Redesigning an antibody against a HicA toxin

The target is a HicA family addiction module toxin from a Gammaproteobacteria bacterium: MPRLRRFSSRQLIRALQGFGFQVESMKGSHAKFVRETDEGRREVLIAPVTDPLAIGTISAIYRQASRFIPQEDLRAAFFED

The starting antibody Fv, with heavy (HC) and light (LC) chains each numbered sequentially: VH: QVQLVQSGAEVKKPGSSVKVSCKASGGTINNYPFSWVRQAPGQGLEWMGWIWLSIDKTNYAQKFQGRVIITADESSNTAYMELNSLKSEDTAVYYCAKRGFGTDEKTGKRQIVGLGIWGQGTMVTVSS VL: DIVLTQTPLSLPVSLGDQASISCRSSQSLLSSYGNTYLHWYLQKPGQSPKLLIYKVSNRFSGVPDRFSGSGSGTDFTLKISRVEAEDLGVYFCSQGGLIRPLTFGAGTKLELK

Here is the predicted structure of the unmutated complex.
Amino acid sequence: MPRLRRFSSRQLIRALQGFGFQVESMKGSHAKFVRETDEGRREVLIAPVTDPLAIGTISAIYRQASRFIPQEDLRAAFFED
Amino acid sequence: QVQLVQSGAEVKKPGSSVKVSCKASGGTINNYPFSWVRQAPGQGLEWMGWIWLSIDKTNYAQKFQGRVIITADESSNTAYMELNSLKSEDTAVYYCAKRGFGTDEKTGKRQIVGLGIWGQGTMVTVSS
Amino acid sequence: DIVLTQTPLSLPVSLGDQASISCRSSQSLLSSYGNTYLHWYLQKPGQSPKLLIYKVSNRFSGVPDRFSGSGSGTDFTLKISRVEAEDLGVYFCSQGGLIRPLTFGAGTKLELK
Repeated sequence: MPRLRRFSSRQLIRALQGFGFQVESMKGSHAKFVRETDEGRREVLIAPVTDPLAIGTISAIYRQASRFIPQEDLRAAFFED
Repeated sequence: QVQLVQSGAEVKKPGSSVKVSCKASGGTINNYPFSWVRQAPGQGLEWMGWIWLSIDKTNYAQKFQGRVIITADESSNTAYMELNSLKSEDTAVYYCAKRGFGTDEKTGKRQIVGLGIWGQGTMVTVSS
Repeated sequence: DIVLTQTPLSLPVSLGDQASISCRSSQSLLSSYGNTYLHWYLQKPGQSPKLLIYKVSNRFSGVPDRFSGSGSGTDFTLKISRVEAEDLGVYFCSQGGLIRPLTFGAGTKLELK
């Protein structure tokens, strides 16, 4: 089984920004990440960003992001080789 | 628009080192694999390595392992490539390059693609 | 390492001609996720390379539709339907996904007869 990468909250934010997301707002421990497609659609994911990030939290963020990001690209950032 | 601006040309002696900088504007350089590619005069392109700061990883081409150090400074939005123990064969233009974005027409998903954004290049000449 | 072999190395053309450039890989470029990370670049004299085609057949932003890519497995082709003066230069194929080492073909010089 490939291992899910252990992110700090800073590393997670930077990884998602690398896929074109920006932090639009914060509510408590949760950040709203938004990117706009070339067709003008907004793609939104909501994630807790309070350290330490549990593995289950990182897994949930991966599943959210997979709606918008091809699996091979997303796995490169989220899983250890 | 993301732009990559590299430091100026350098003339070096064999056995010395060079450190080329690459400053980004209009976007960050520390989120994806950020690559260095070189091209000797009249020759093809040769990938040297990449740095991916967001996950604390570097990857170097085997040919350069032990001689190349790729770093980045997040606060100045600048990447660096240092090549040690220079030889005349290291005379080349050195490019920094960042991955681009493309859209998959079938699914509509945005994806990271090839090297879509390149610096202007830095000529490094190694001669006695 | 994966070796990419381009043919021809020099391609003389007249403006308005169709041009076709081949890239062959020493092994299949198909990933286990069904992606083929084969890209094409153009480098004009005195300029940095520019991405033209990514993942075999997708045109990068701003690339005219006279450029098309095709192929699978180990054999890939870049076509230019009507060569214009701005298309002259050296074309490189490249392979590499997000994290693996990149390699480049030796280049094909597209030049006037």

All structures and binding effects here are computer predictions, not measurements.

Step 1. The starting antibody is the first template, or running best. Its HC Trp52 rests on the target's Ala76 and Ala77, while HC Phe101 grazes Phe19 (residues without a chain label are the target's). What does HC Trp52Ser/Phe101Leu do? Result: A large predicted loss, with no reliable binding geometry. Serine probably leaves a gap over the alanines, though the mutations are not tested separately.

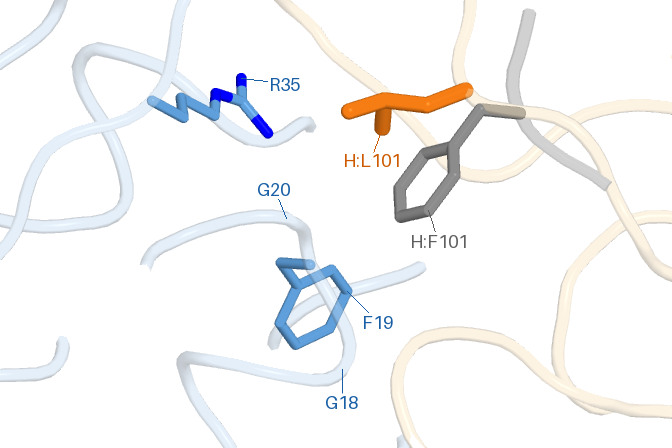
HC Phe101Leu near Phe19 and Gly20, with old side chains gray, new ones orange and target residues blue. The close-ups each come from a single predicted structure, whose polar contacts are dashed; the discussion ignores those that don't recur across predictions.

Step 2. LC Tyr33 lies against Gln71, Glu72 and Arg75, hydrogen bonding to the arginine, and LC Tyr37 bonds to Glu72. How does LC Tyr33Trp/Tyr37Leu fare? Result: It comes out far behind in the prediction, without a dependable pose. Both hydroxyls disappear, which may matter on this polar helix.

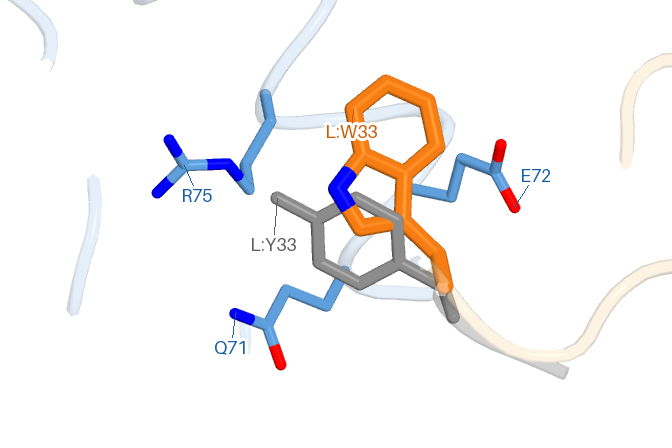
LC Tyr33Trp, laid onto the template's pose, beside Gln71, Glu72 and Arg75.

Step 3. In CDR-H3, HC Thr103 hydrogen bonds to Asp38, while HC Lys109 bonds to the Ser66 backbone and lies along Phe68 and Pro70. What follows from HC Thr103Lys/Lys109Asp? Result: The pair is predicted to diminish binding sharply, and its placement is uncertain. Aspartate likely lacks both lysine's reach and its hydrogen bond donor.

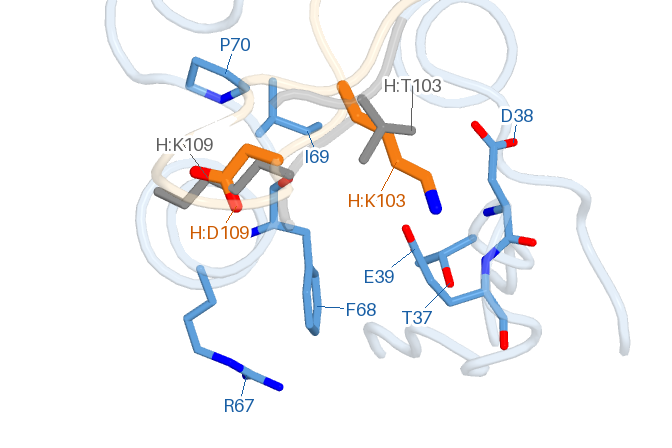
HC Thr103Lys/Lys109Asp, laid onto the template's pose, near Asp38, Phe68 and Pro70.

Step 4. In CDR-H2, HC Ser54 touches Arg14 and HC Asp56 has no stable partner. What about HC Ser54Glu/Asp56Thr? Result: This is computed to be unfavorable. No trustworthy pose emerges; glutamate may be too bulky at 54, despite the neighboring positive charge.

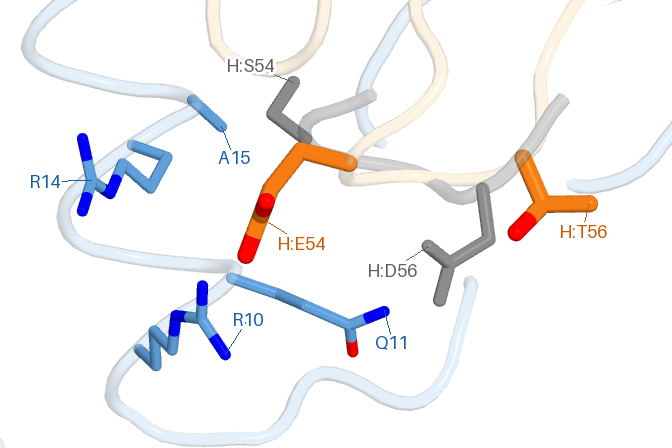
HC Ser54Glu/Asp56Thr near Gln11, Arg14 and Ala15.

Step 5. HC Asn31 sits on Gly18, and HC Arg110 presses against the like-charged Arg35. Where does HC Asn31Ala/Arg110Gln land? Result: It comes out ahead in the prediction and becomes the template. HC Gln110 meets Arg35 and Thr37, HC Ala31 only brushes Gly18, and HC Asn30 gains contact with Arg14. Relief of charge repulsion is a plausible, though not isolated, cause.

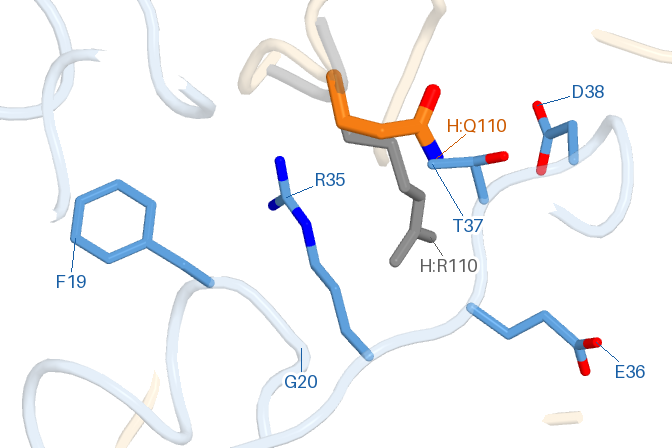
HC Arg110Gln beside Arg35 and Thr37.

Step 6. HC Asp56 now skims Gln11, and LC Asn35 hydrogen bonds to Glu72. What happens with HC Asp56Gly and LC Asn35Tyr? Result: They are expected to reduce affinity greatly. The glycine has no lasting contact, and the tyrosine settles on Pro70. That packing seems a poor exchange for the bond to Glu72.

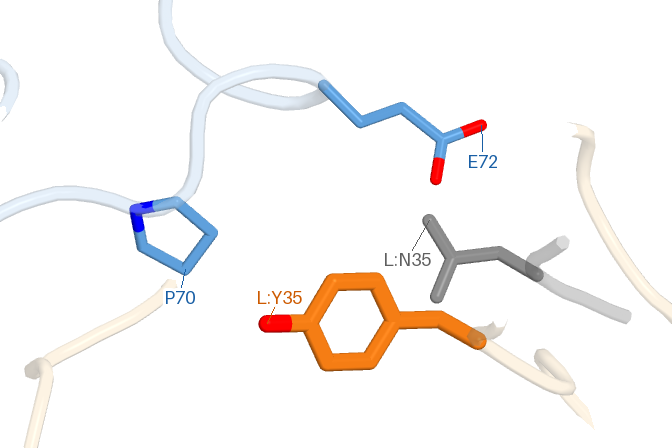
LC Asn35Tyr near Pro70 and Glu72.

Step 7. HC Ser54 contacts Arg14 and Ala15, HC Ile55 contacts Arg5, HC Thr103 bonds to Asp38, and HC Gln111 covers Pro70. How does HC Ser54Gln/Ile55Glu/Thr103Gln/Gln111His compare? Result: The predicted loss is large, and no convincing complex forms. Crowding at 54 is one suspect among several.

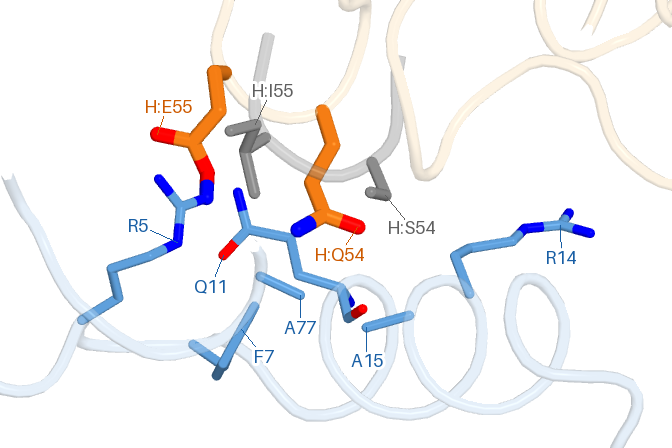
HC Ser54Gln/Ile55Glu near Arg5, Arg14 and Ala15.

Step 8. LC Ser31 hydrogen bonds to Glu72, and LC Tyr33 spans Gln71, Glu72 and Arg75. What comes of LC Ser31Val/Tyr33Thr? Result: The combination is computed to be strongly unfavorable. Valine disengages, while threonine bonds to Glu72 but misses Gln71 and Arg75. A short hydroxyl side chain apparently cannot replace the ring's coverage.

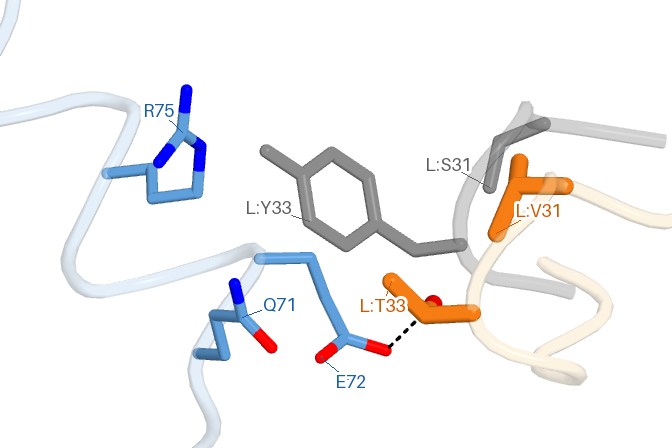
LC Ser31Val/Tyr33Thr beside Gln71, Glu72 and Arg75.

Step 9. With HC Ser54 against Arg14 and Ala15, and HC Asp56 just reaching Gln11, what does HC Ser54Ala/Asp56Glu do? Result: A predicted gain, making this the new template. Alanine keeps serine's contacts, glutamate forms a salt bridge with Arg14, and HC Tyr32 picks up Ala76. The longer acid probably reaches the arginine while 54 stays compact.

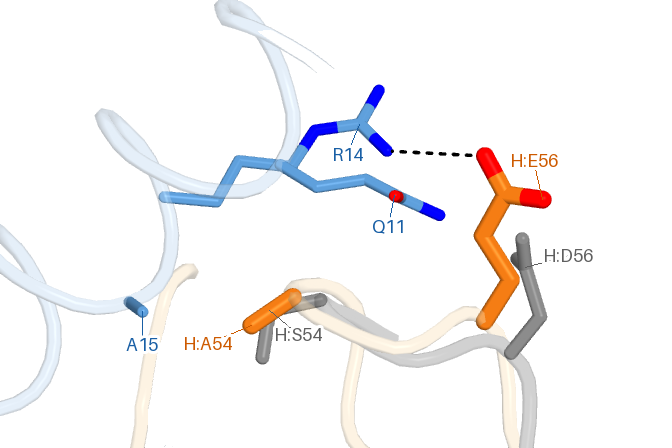
HC Ser54Ala/Asp56Glu near Gln11, Arg14 and Ala15.

Step 10. HC Asn30 touches Arg14 and bonds to Gln17 and the Gly18 backbone; HC Gln110 lies on Arg35 and Thr37. What is the effect of HC Asn30Asp/Gln110Pro? Result: The design falls far behind in the prediction. Aspartate pairs with Arg14 but gives up the other bonds, and proline keeps only Arg35. The antibody shifts, and HC Tyr32 leaves Asp73 and Ala76. Proline may distort CDR-H3, outweighing the new salt bridge.

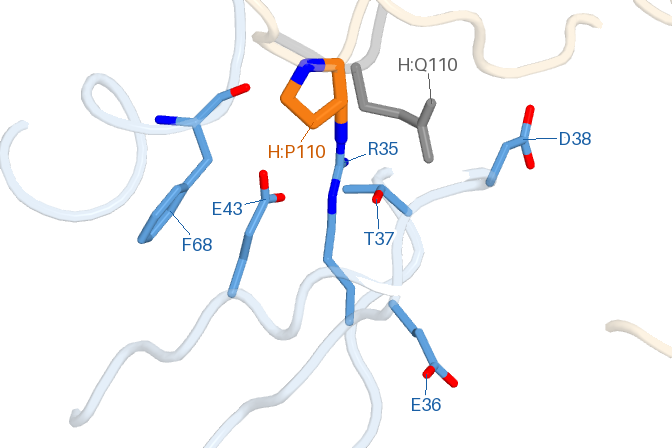
HC Gln110Pro near Arg35 and Thr37.

Step 11. HC Ala31 grazes Gly18, HC Leu53 holds Arg14 through packing and a backbone bond, LC Tyr33 bonds to Arg75, and LC Tyr37 to Glu72. What about HC Ala31Pro/Leu53Tyr with LC Tyr33Met/Tyr37Trp? Result: These are expected to reduce affinity substantially. Proline and tryptophan preserve the old contacts, but methionine loses Arg75, HC Tyr53 scarcely meets Arg14, and the HC Glu56 salt bridge breaks. Loosening around both arginines likely contributes.

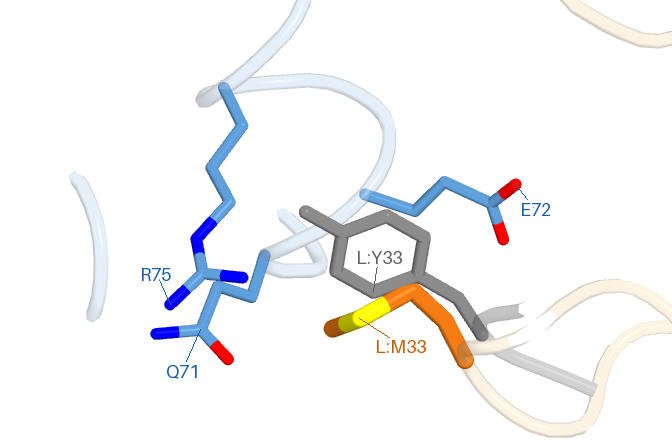
LC Tyr33Met beside Gln71, Glu72 and Arg75.

Step 12. HC Asn30 engages Arg14, Gln17 and Gly18, HC Thr103 now bonds to Glu39, LC Ser31 to Glu72, and LC Tyr33 to Arg75. How do HC Asn30Ser/Thr103Ser and LC Ser31Phe/Tyr33Ser perform? Result: A heavy predicted loss. HC Ser103 keeps its bond, but HC Ser30 merely brushes Arg14. LC Phe31 only packs against Glu72, and LC Ser33 bonds to Glu72 instead of Arg75. The smaller residues at 30 and 33 probably cover too little surface.

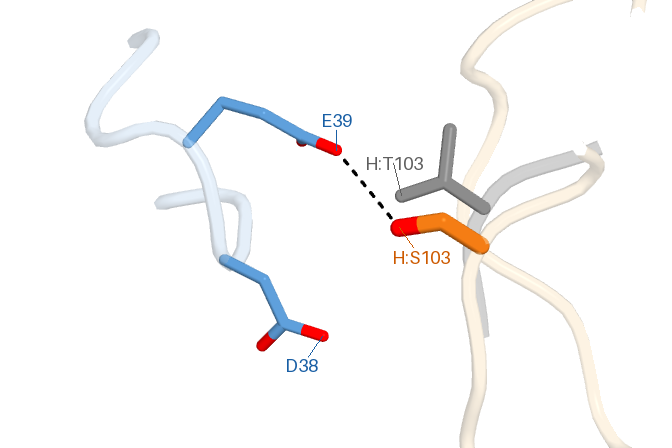
HC Thr103Ser near Asp38 and Glu39.

Step 13. HC Ala54 fits against Arg14 and Ala15, HC Phe101 now covers Phe19 and Gly20, and LC Ser31 and LC Tyr33 hold Glu72 and Arg75. What of HC Ala54Thr/Phe101Gln with LC Ser31Gly/Tyr33Lys? Result: The set is predicted to diminish binding severely. Without a credible pose the cause is unclear, though lysine could repel Arg75.

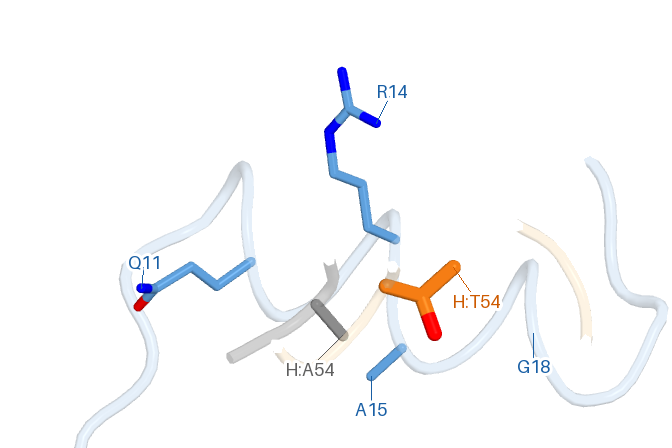
HC Ala54Thr near Arg14 and Ala15.

Step 14. Given HC Phe101 on Phe19 and Gly20, and LC Asn35 bonded to Glu72, what do HC Phe101Glu and LC Asn35Leu bring? Result: They are computed to be highly unfavorable, with no well-defined complex. Both look mismatched: a charge faces a nonpolar patch, and a hydrocarbon faces a carboxylate.

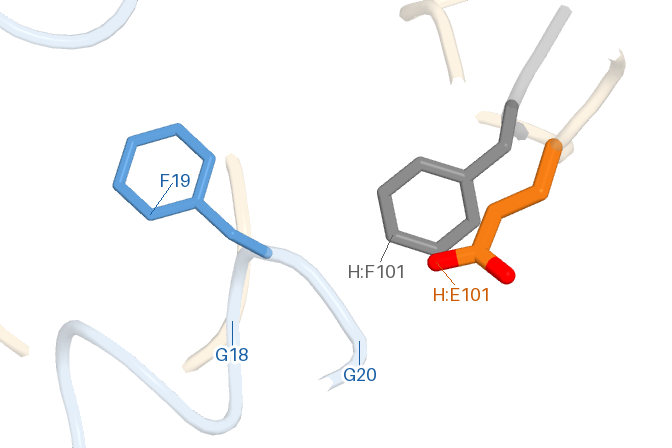
HC Phe101Glu near Gly18, Phe19 and Gly20.

Step 15. HC Phe101 rests on Phe19 and Gly20, and HC Gln110 on Arg35 and Thr37. How does HC Phe101Leu/Gln110Glu turn out? Result: It trails far behind in the prediction. The pose moves, leucine loses steady contact, and glutamate ends up near Asp38. Repulsion between those acids may be responsible, suggesting that 110 suits neither charge.

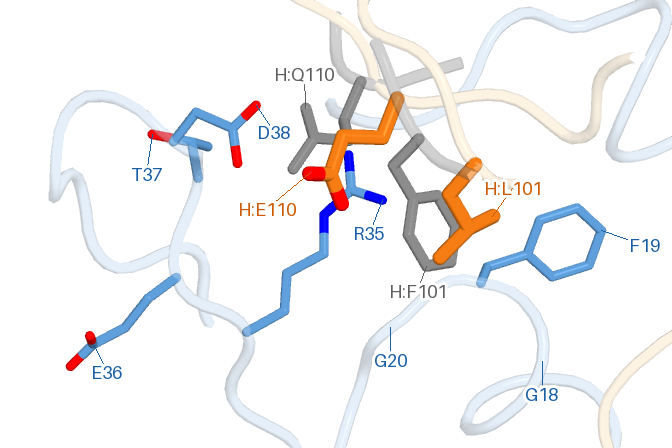
HC Phe101Leu/Gln110Glu near Phe19, Arg35 and Asp38.

Step 16. HC Tyr32 touches Phe19, Ala76 and Ala77 and bonds to the Asp73 backbone. HC Trp52 shares those alanines, HC Phe101 covers Phe19, and HC Gln111 covers Pro70. What does HC Tyr32Arg/Trp52Tyr/Phe101Arg/Gln111Val do? Result: It is expected to reduce affinity steeply. Valine keeps Pro70, but HC Arg32 turns to Gly18, HC Tyr52 hardly reaches Ala77, and HC Arg101 approaches Arg35. Lost nonpolar packing and added repulsion are likely causes.

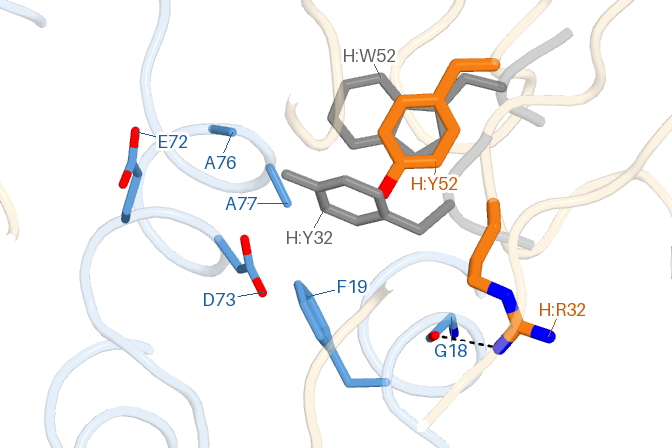
HC Tyr32Arg/Trp52Tyr near Phe19, Ala76 and Ala77.

Step 17. HC Ile55 leans on Arg5, and LC Tyr37 bonds to Glu72. What follows from HC Ile55Tyr with LC Tyr37Pro? Result: A large predicted loss. HC Tyr55 adds Phe7 and a bond to the Ala77 backbone, but proline makes no lasting contact, and HC Tyr32 releases Phe19, Asp73 and Ala76. Losing the LC anchor may outweigh anything gained at 55.

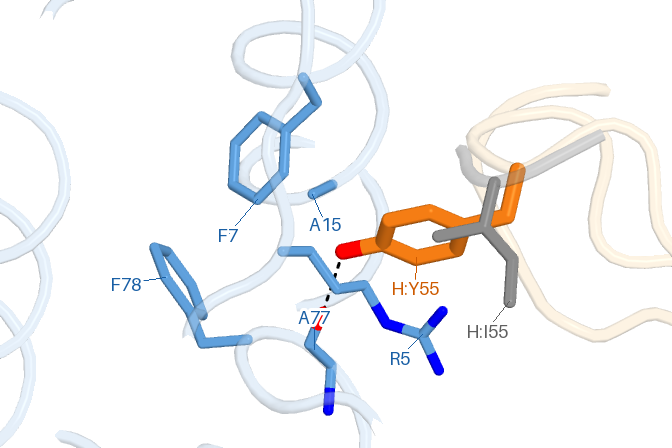
HC Ile55Tyr near Arg5, Phe7 and Ala77.

Step 18. HC Thr28 skims Gln17 and Gln22, HC Ile55 touches Arg5, HC Phe101 covers Phe19 and Gly20, and HC Gln111 lies on Pro70. Where does HC Thr28Ile/Ile55Val/Phe101Leu/Gln111Gly land? Result: It is predicted to boost binding greatly and becomes the template. Isoleucine reaches Arg14, while valine nestles among Arg5, Phe7 and Ala77, its backbone bonding to Arg5. Leucine keeps Phe19, and glycine only brushes Pro70 and Asp73. HC Trp52 gains Phe19 as HC Tyr32 loses it. Smaller side chains may permit closer seating, but no single mutation can take credit. HC Phe101Leu also appears in steps 1 and 15, so its accompanying mutations evidently matter.

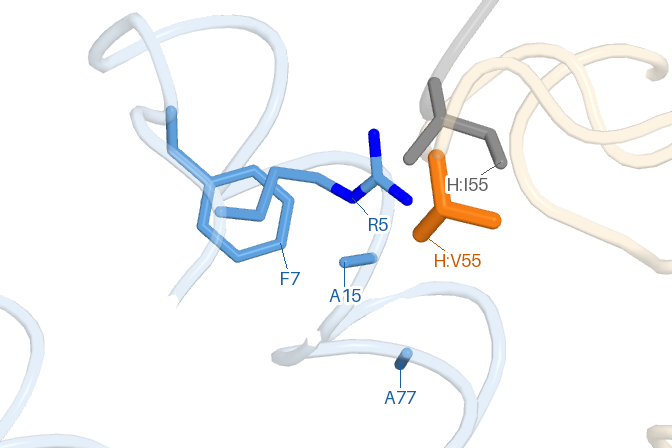
HC Ile55Val near Arg5, Phe7 and Ala77.

The best design combines steps 5, 9 and 18 and comes out far ahead of the start, with a confidently predicted interface: VH: QVQLVQSGAEVKKPGSSVKVSCKASGGIINAYPFSWVRQAPGQGLEWMGWIWLAVEKTNYAQKFQGRVIITADESSNTAYMELNSLKSEDTAVYYCAKRGLGTDEKTGKQGIVGLGIWGQGTMVTVSS VL: DIVLTQTPLSLPVSLGDQASISCRSSQSLLSSYGNTYLHWYLQKPGQSPKLLIYKVSNRFSGVPDRFSGSGSGTDFTLKISRVEAEDLGVYFCSQGGLIRPLTFGAGTKLELK

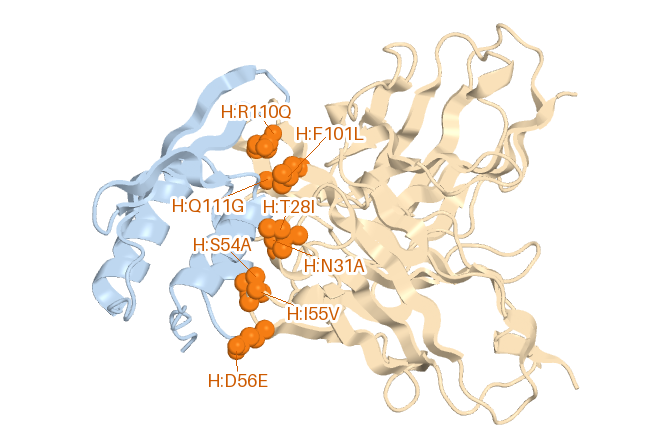
The final complex, target pale blue and antibody pale orange, with side chains that differ from the start as orange spheres.

What does this target want? Since mutations always come in groups, the lessons are inferences. The predictions favor nonpolar cover for Phe19, Phe7 and Ala77, supplied by HC Trp52, HC Val55 and HC Leu101. Around Arg14 they favor small residues at HC 31 and 54, packing from HC Ile28, a hydrogen bond from HC Asn30, and nearby acids: HC Glu74 pairs with Arg10 and Arg14, while HC Glu56 finally bonds to Gln11.

In CDR-H3, they favor a hydroxyl at HC 103 for Asp38, the long HC Lys109 along Phe68 and Pro70, and neutral HC Gln110 between Arg35 and Asp38. Facing Glu72, Asp73 and Arg75, they favor keeping the hydrogen bonding of LC Ser31, Tyr33, Asn35 and Tyr37; every step altering that group brings a large predicted loss.

The predictions disfavor bulk at HC 54, polar or charged residues at HC 101, charge or proline at HC 110, and smaller replacements for HC Trp52.